# A minibinder at the surface of a glutathione transferase

The starting design is a 66-residue minibinder with three helices and a C-terminal tail, set against a glutathione transferase from leotiomyceta.

Target sequence: MTQPITLYSHITGPNPWKVSIILEELKIPYTTKFLEPYETLNPNGRVPAITDPNTSLTLWESGAIIEYLIDTYDQTTQLSYTSSPERYHTKQWLHFQMSGQGPYFGQAHWFTKMHSEKVDSVIDRFLAQIKRVLYVLDRHLKGKEWLVGDKCTYADLSFVMWNEGIPWIFGDRAGELEMEKDYPNFFAWHTRLMERPSVKKVFEDKAAAKSGELPL

Starting binder: MTLVEIFIELAIKTLQEYDKALTENGGNFEEARKAMELYYEIVKLARKNLSPEDLEKFFMPRDFFK

Structure prediction before any mutation:
């Protein structure tokens, strides 16, 4: 690998930073651009997207990007499995993150922070969906360190960015969440993920982008 | 209004226009791109003009609805 991947990102958006975690874990050289090059890169018009000059690939959708990075650059299976059932259970959890976590947390964020009016019944529903995701993760993680098998995979890492944002999304209702008491297995697992050097680096980079220590 | 509140309002309004361009106007990428470019200009000005404490509020505003 001789040329860096370009990651098209957002200063605060969780999904591009989710991809950054994988890039850091696999030690893939990359550069980050926060201004989207837009219509010729991605028909959906959103981030993340990548260009990989080593393979001449342009790709969008954070889950697809993660699977591509694993297939292409995780040759030692550091973050993955090659055998059944673990290979497919890892994909299963990534797809749950892509369909059940990201979009629902995104709507909770929109209606609590961005929408032009407060619609209490909608807010209640999306915050309840966050609690549902916490319950699913917590129940599955009872007696386990990781979602699949005996090591951290790309599926575990895919949940980090949205999960770290939960208290802020809840805002004044954050008191409804006693994470360590109500979701102890989830809490331990998320804490474990947050201590990884790759995850720490990504949060440091995000803070530096916000503060102006890194250029936009 | 305080300076930080002005910046928060501008940022939120711009992000709302971005979302509107992608959803209500038939997915107008040119208008979405213009809105996002403006958002990043607001971010640059906020980084220049706000204290570190107020900049944190700008990126993570509380009590968005009054």
């Amino acid at each position: 690998m001789t040329q860096p991947i370009t990651l098209y990102s957002h200063i605060t958006g969780p999904n591009p930073w989710k991809v950054s975690i994988i890039l850091e874990e696999l030690k893939i050289p990359y550069t980050t651009k926060f201004l989207e090059p837009y219509e010729t890169l991605n028909p959906n018009g959103r981030v993340p997207a990548i260009t990989d000059p080593n393979t001449s690939l342009t790709l969008w959708e954070s889950g697809a990007i993660i699977e591509y990075l694993i297939d292409t650059y995780d040759q030692t299976t550091q973050l993955s499995y090659t055998s059944s059932p673990e290979r497919y259970h890892t994909k299963q959890w990534l797809h749950f993150q892509m369909s059940g976590q990201g979009p629902y947390f995104g709507q909770a964020h929109w209606f609590t922070k961005m929408h032009s009016e407060k619609v209490d019944s909608v807010i209640d529903r999306f915050l309840a969906q966050i609690k549902r995701v916490l319950y699913v993760l917590d129940r599955h993680l009872k007696g386990k360190e990781w979602l699949v098998g005996d090591k951290c995979t790309y599926a575990d890492l895919s949940f980090v960015m949205w999960n770290e944002g939960i208290p802020w999304i809840f805002g004044d209702r954050a008191g409804e969440l006693e994470m360590e008491k109500d979701y102890p297995n989830f809490f331990a697992w998320h804490t474990r993920l947050m201590e990884r050097p790759s995850v720490k680096k990504v949060f440091e980079d995000k803070a530096a982008a916000k503060s102006g220590e890194l250029p936009l | 209004m305080t300076l930080v509140e002005i910046f928060i309002e501008l940022a939120i309004k711009t992000l709302q226009e971005y979302d509107k361009a992608l959803t209500e106007n038939g997915g107008n990428f040119e208008e979405a791109r213009k809105a996002m470019e403006l958002y990043y200009e607001i971010v640059k000005l906020a980084r220049k003009n706000l204290s570190p404490e107020d900049l944190e509020k700008f990126f993570m505003p509380r009590d968005f609805f009054k």

Binder helix 1 rests on the target's W110 and M114. Helix 2 stretches from the target loop around G45, past target I11, to the target's C-terminus. Helix 3 reaches target W168, and the tail lies near target D172.

All structures here are computed, and the effect of each substitution is inferred from how a prediction model scores the interface, with nothing measured. Each variant is made from, and compared with, the best design so far, called the incumbent.

## The tail and the ends of helix 2

D63R has a strongly negative predicted effect. Binder D63 sits near the like-charged target D172, so reversing its charge might seem favorable. Yet the variant cannot be placed reliably on the target, leaving no new contacts to explain the result.

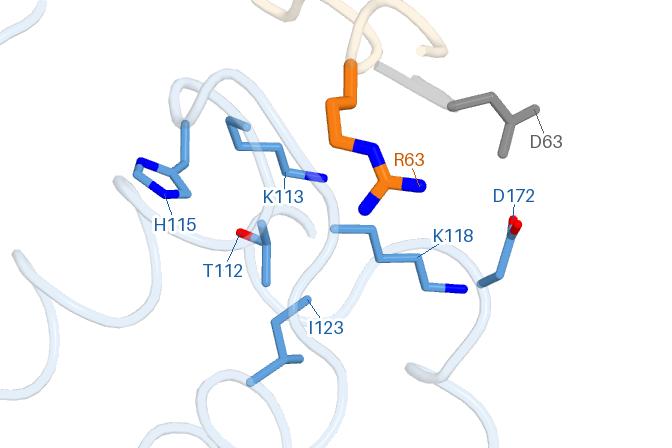
D63R laid onto the earlier pose near target K113, K118 and D172, with the old side chain gray, the new one orange and target residues blue. These views use one predicted model apiece and draw its polar contacts as dashes; some don't hold up in repeat predictions, and the text doesn't count them.

F29L/R47Q scores far below the starting design. At one end of helix 2, F29 lies against target E39 and P43 through G45; at the other, R47 hydrogen-bonds to the backbone of target A209. With both changed, no dependable pose emerges, and their effects cannot be separated.

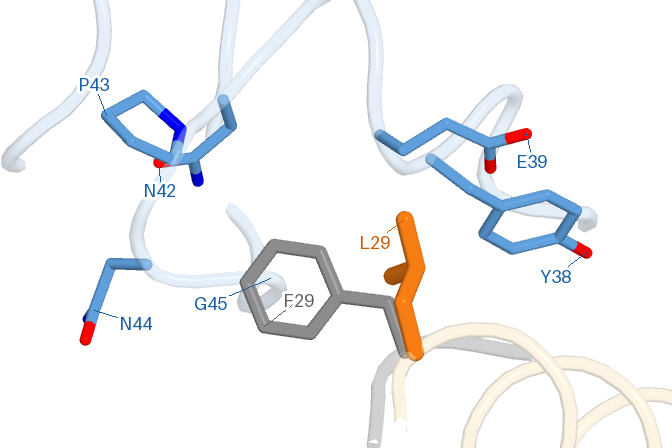
F29L overlaid on the earlier pose, beside target E39, P43, N44 and G45.

With R62H/F65Y, predicted binding is stronger, and the pair is carried forward. Binder residue 62 trades a salt bridge with target D172 for a backbone hydrogen bond to target T12. Residue 65 moves from around target H115 and K118 onto target H109, W110 and M114. In the shifted pose, binder D63 forms a salt bridge with target K206. The gain may come from reseating the tail as a whole.

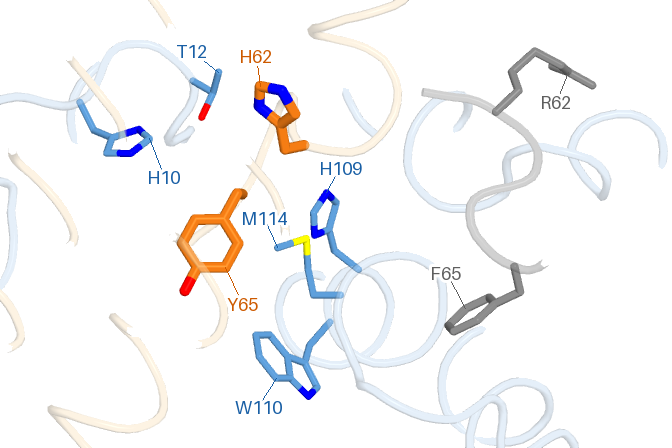
R62H/F65Y near target T12, H109, W110 and M114, with the old binder laid onto the new pose.

## Backbone contacts from helix 1 and the tail

Q16I is inferior by the score. On helix 1, the glutamine hydrogen-bonds to the backbone of target M114. Isoleucine has no polar group to do this and leans on target W110 instead, while the tail loses backbone bonds to target H109 and T12. The packing apparently fails to make up for the lost bonds.

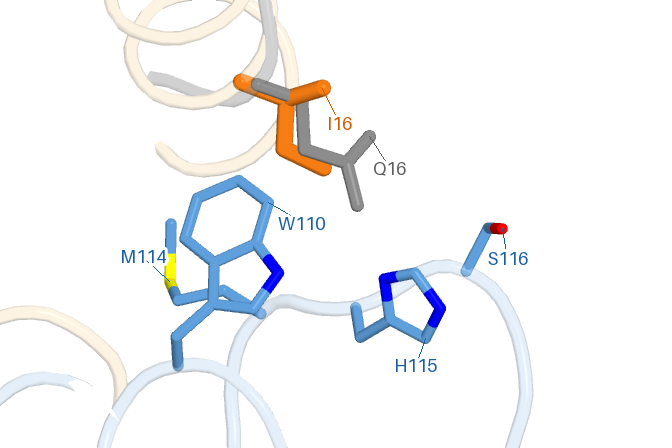
Q16I beside target W110, M114 and H115.

F64D is predicted to be harmless but brings no clear gain, so phenylalanine stays. Binder F64 nestles against target P14, E164, G165 and W168 and pairs its backbone with that of target T12. Aspartate keeps no lasting contact. The pose shifts, however, and new backbone bonds from binder M60 and P61 to target W168 may compensate.

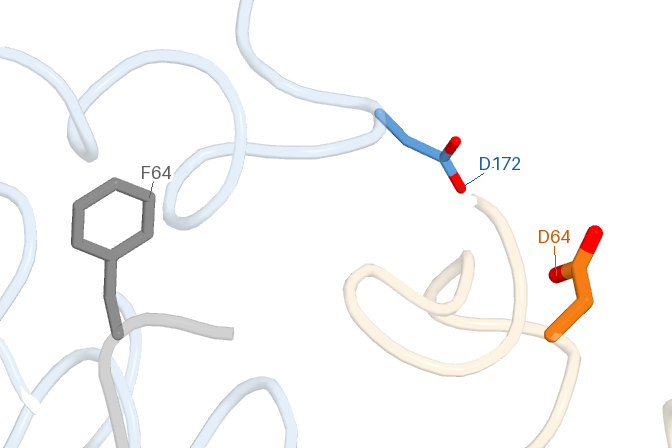
F64D and target D172, with the old binder superimposed on the new pose.

## Helix 2 and the target's C-terminus

Predicted binding is much weaker with R33K/R47K/P61L. Binder R33 forms a salt bridge with target E39, whereas lysine finds no steady partner. At binder position 47, lysine keeps the backbone bond to target A209 but loses that to target L214. Binder residue 61 only grazes the target either way. Arginine's reach may matter beyond its charge, though removing proline could also loosen the tail.

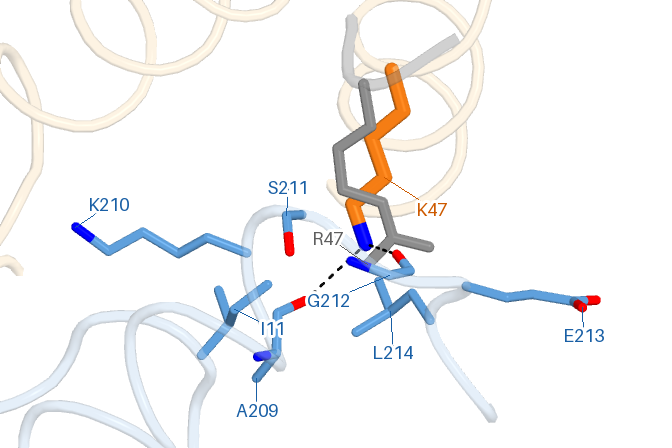
R47K beside the target stretch from A209 to L214.

V43D is predicted to be very harmful. The valine makes a nonpolar contact with target L216. Aspartate instead hydrogen-bonds to target H10 and touches target L35, in a shifted pose where binder F29 loses its hold on the target's G45 loop. A charge seems poorly suited to this hydrophobic spot, even with a new hydrogen bond.

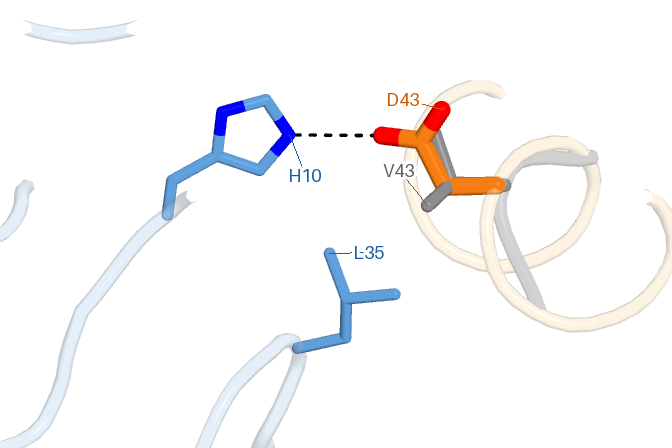
V43D near target H10 and L35, with the old binder laid onto the new pose.

L15F/Y39R/R47E scores far below the incumbent and yields no trustworthy pose. Beforehand, binder L15 touches target M114, binder Y39 skims target H10 through T12, and binder R47 bonds to the backbone of target A209 and L214. Glutamate cannot donate hydrogen bonds to backbone carbonyls, a plausible cause, although the added bulk at 15 or charge at 39 could contribute.

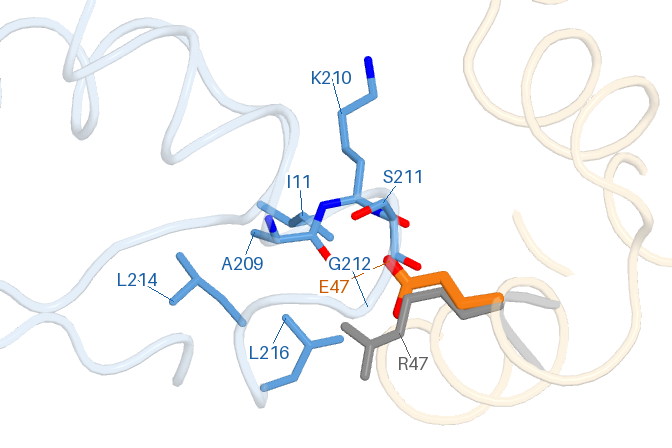
R47E overlaid on the earlier pose, near target A209, L214 and L216.

## The tail near target N15 and K206

The predicted effect of K66Q is positive, and it joins the incumbent. The binder's terminal lysine only brushes the target. Glutamine settles against target P14, N15 and W162 and hydrogen-bonds to the backbone of target N15 and V47. A neutral amide, able both to donate and to accept, appears to suit this site, even though binder R33 loses its salt bridge.

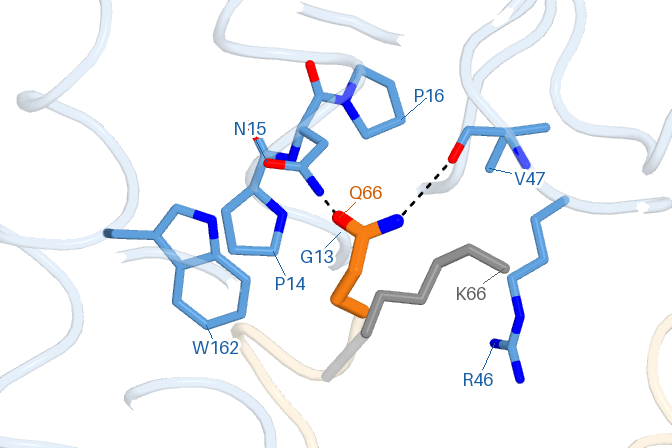
K66Q among target P14, N15, V47 and W162.

N28D/D63E weakens predicted binding. Binder residue 28 has no stable target contact in either form. Glutamate at 63 retains the salt bridges to target K206 and K210, but neighboring binder F64 loses contact with target T12, M161 and E164. The longer side chain may displace the tail, though the tolerance of F64D suggests those losses are not the whole explanation.

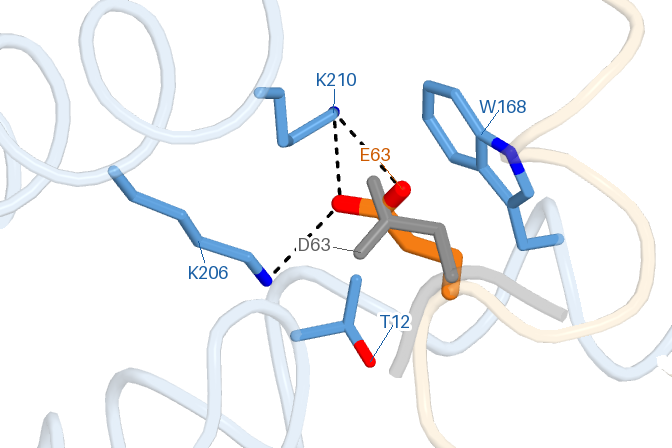
D63E with target T12, W168, K206 and K210.

## The face formed by helices 1 and 2

F29P/M36L/R47Q scores above the incumbent and replaces it. Proline, often comfortable at the start of a helix, meets target L41, P43 and G45. Binder L36 lies against target H10 and L35, and binder Q47 hydrogen-bonds to the backbone of target A209 and K210. Binder E30 and R33 also gain contacts, with target Y38 and L35 respectively. No single substitution can take the credit, but R47Q fared badly alongside F29L, so its context evidently matters.

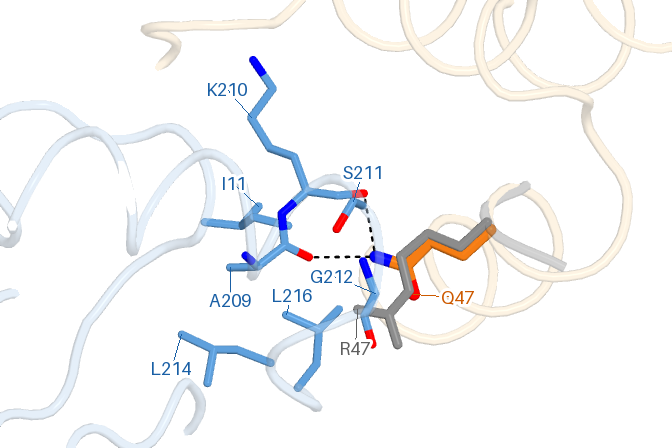
R47Q beside target A209, K210, S211 and G212.

L15V/L22I/Y40F is markedly inferior by the score. Valine still reaches target M114, but isoleucine loses target G45 and scarcely meets target R46. Without its hydroxyl, binder residue 40 cannot bond to the backbone of target I11, and its ring leaves target F34 and L216. Binder P29 also loses its packing. The missing hydroxyl is a likely contributor, though it is not tested alone.

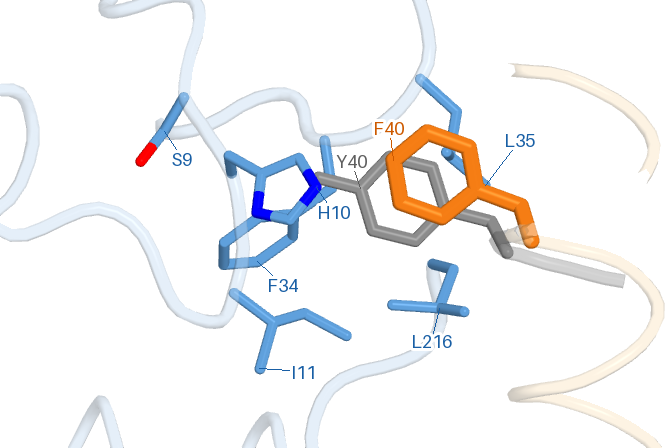
Y40F among target H10, I11, F34, L35 and L216.

For I12V/Y18H, the predicted effect is negative. The smaller valine keeps contact with target M114, and binder residue 18 is marginal before and after, so local contacts explain little. Farther away, binder P29 comes off target L41, P43 and G45, which may account for the decline.

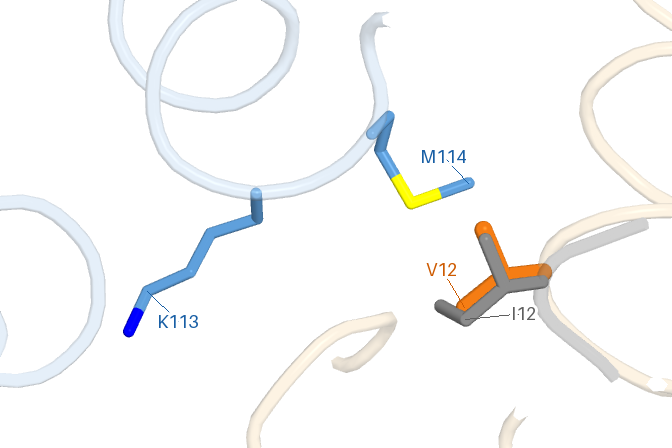
I12V next to target K113 and M114.

## The tail's salt bridges and the target's G45 loop

Y18H/D63E scores below the incumbent. Histidine gives up tyrosine's faint contact with target G45 and R46, and binder P29 again loses its seat. Glutamate preserves the salt bridges to target K206 and K210. Both variants containing Y18H disturb P29, hinting that the tyrosine supports this region indirectly.

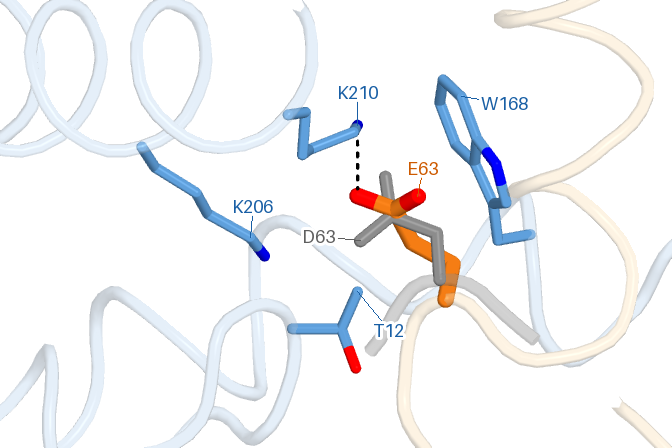
D63E near target W168, K206 and K210.

D63S/Y65Q is predicted to be harmful. Uncharged serine forfeits the salt bridges to target K206 and K210. Glutamine keeps neither tyrosine's packing against target H109, W110 and M114 nor its backbone bonds to target T12 and G13. Either loss could loosen the tail.

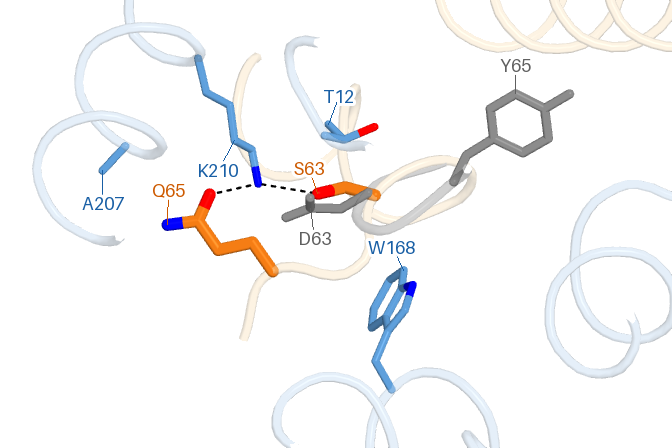
D63S/Y65Q near target T12, W168 and K210, with the old binder laid onto the new pose.

P29L/H62L/D63E gives far weaker predicted binding. Leucine at 29 merely skirts the loop that proline rested on, and binder E30 and R33 lose contacts with target Y38, L35 and E36. In the tail, L62 gains a backbone bond to target T12 and E63 keeps the salt bridges. The contacts therefore point toward the start of helix 2, although the tail substitutions may share the cost.

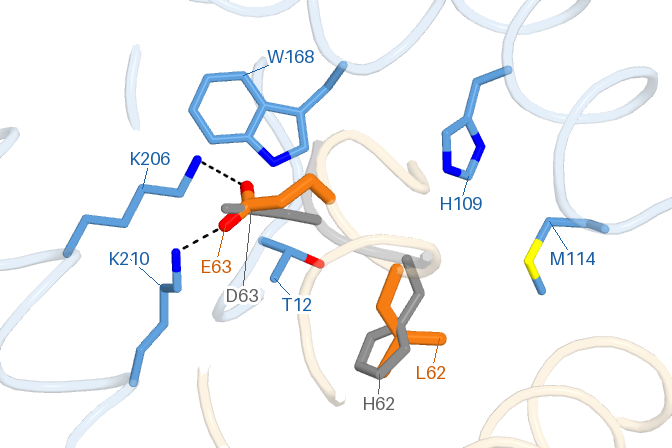
H62L/D63E among target T12, H109, W168, K206 and K210.

## What the target asks of a binder

The best design carries F29P/M36L/R47Q/R62H/F65Y/K66Q. It scores far above the start, and its interface is predicted with confidence.

Final binder: MTLVEIFIELAIKTLQEYDKALTENGGNPEEARKALELYYEIVKLAQKNLSPEDLEKFFMPHDFYQ

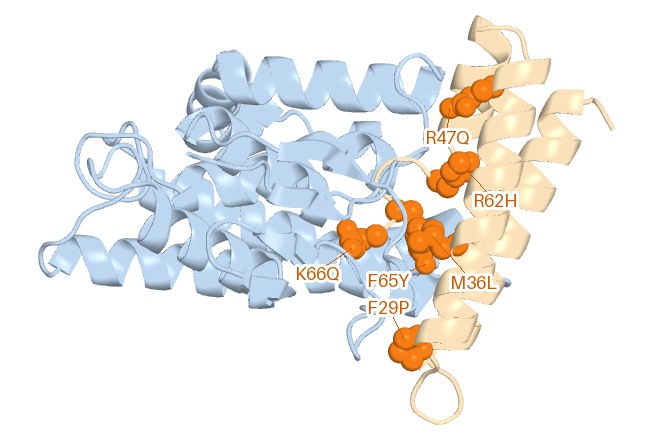
The final complex, with the target pale blue, the binder pale orange and side chains that differ from the start as orange spheres.

The predictions favor side chains that hydrogen-bond to the target's backbone. The clearest cases are binder Q16, at target M114, and binder Q66, at target N15 and V47. They also favor nonpolar valine over aspartate at binder position 43, against target L216.

Other preferences rest mainly on combined substitutions and are less certain. Along helix 2, the favored set is proline at 29, leucine at 36, tyrosine at 40 and a hydrogen-bond donor such as glutamine at 47. In the tail, it is a short acidic residue at 63, facing target K206 and K210, and an aromatic ring at 65, on target H109, W110 and M114. Binder F64 is well packed yet appears replaceable.

The predictions argue against aspartate at binder position 43, arginine at 63 and isoleucine at 16. Leucine at 29, histidine at 18 and glutamate at 63 also deserve caution: none is tested alone, but every variant containing one scores below its incumbent.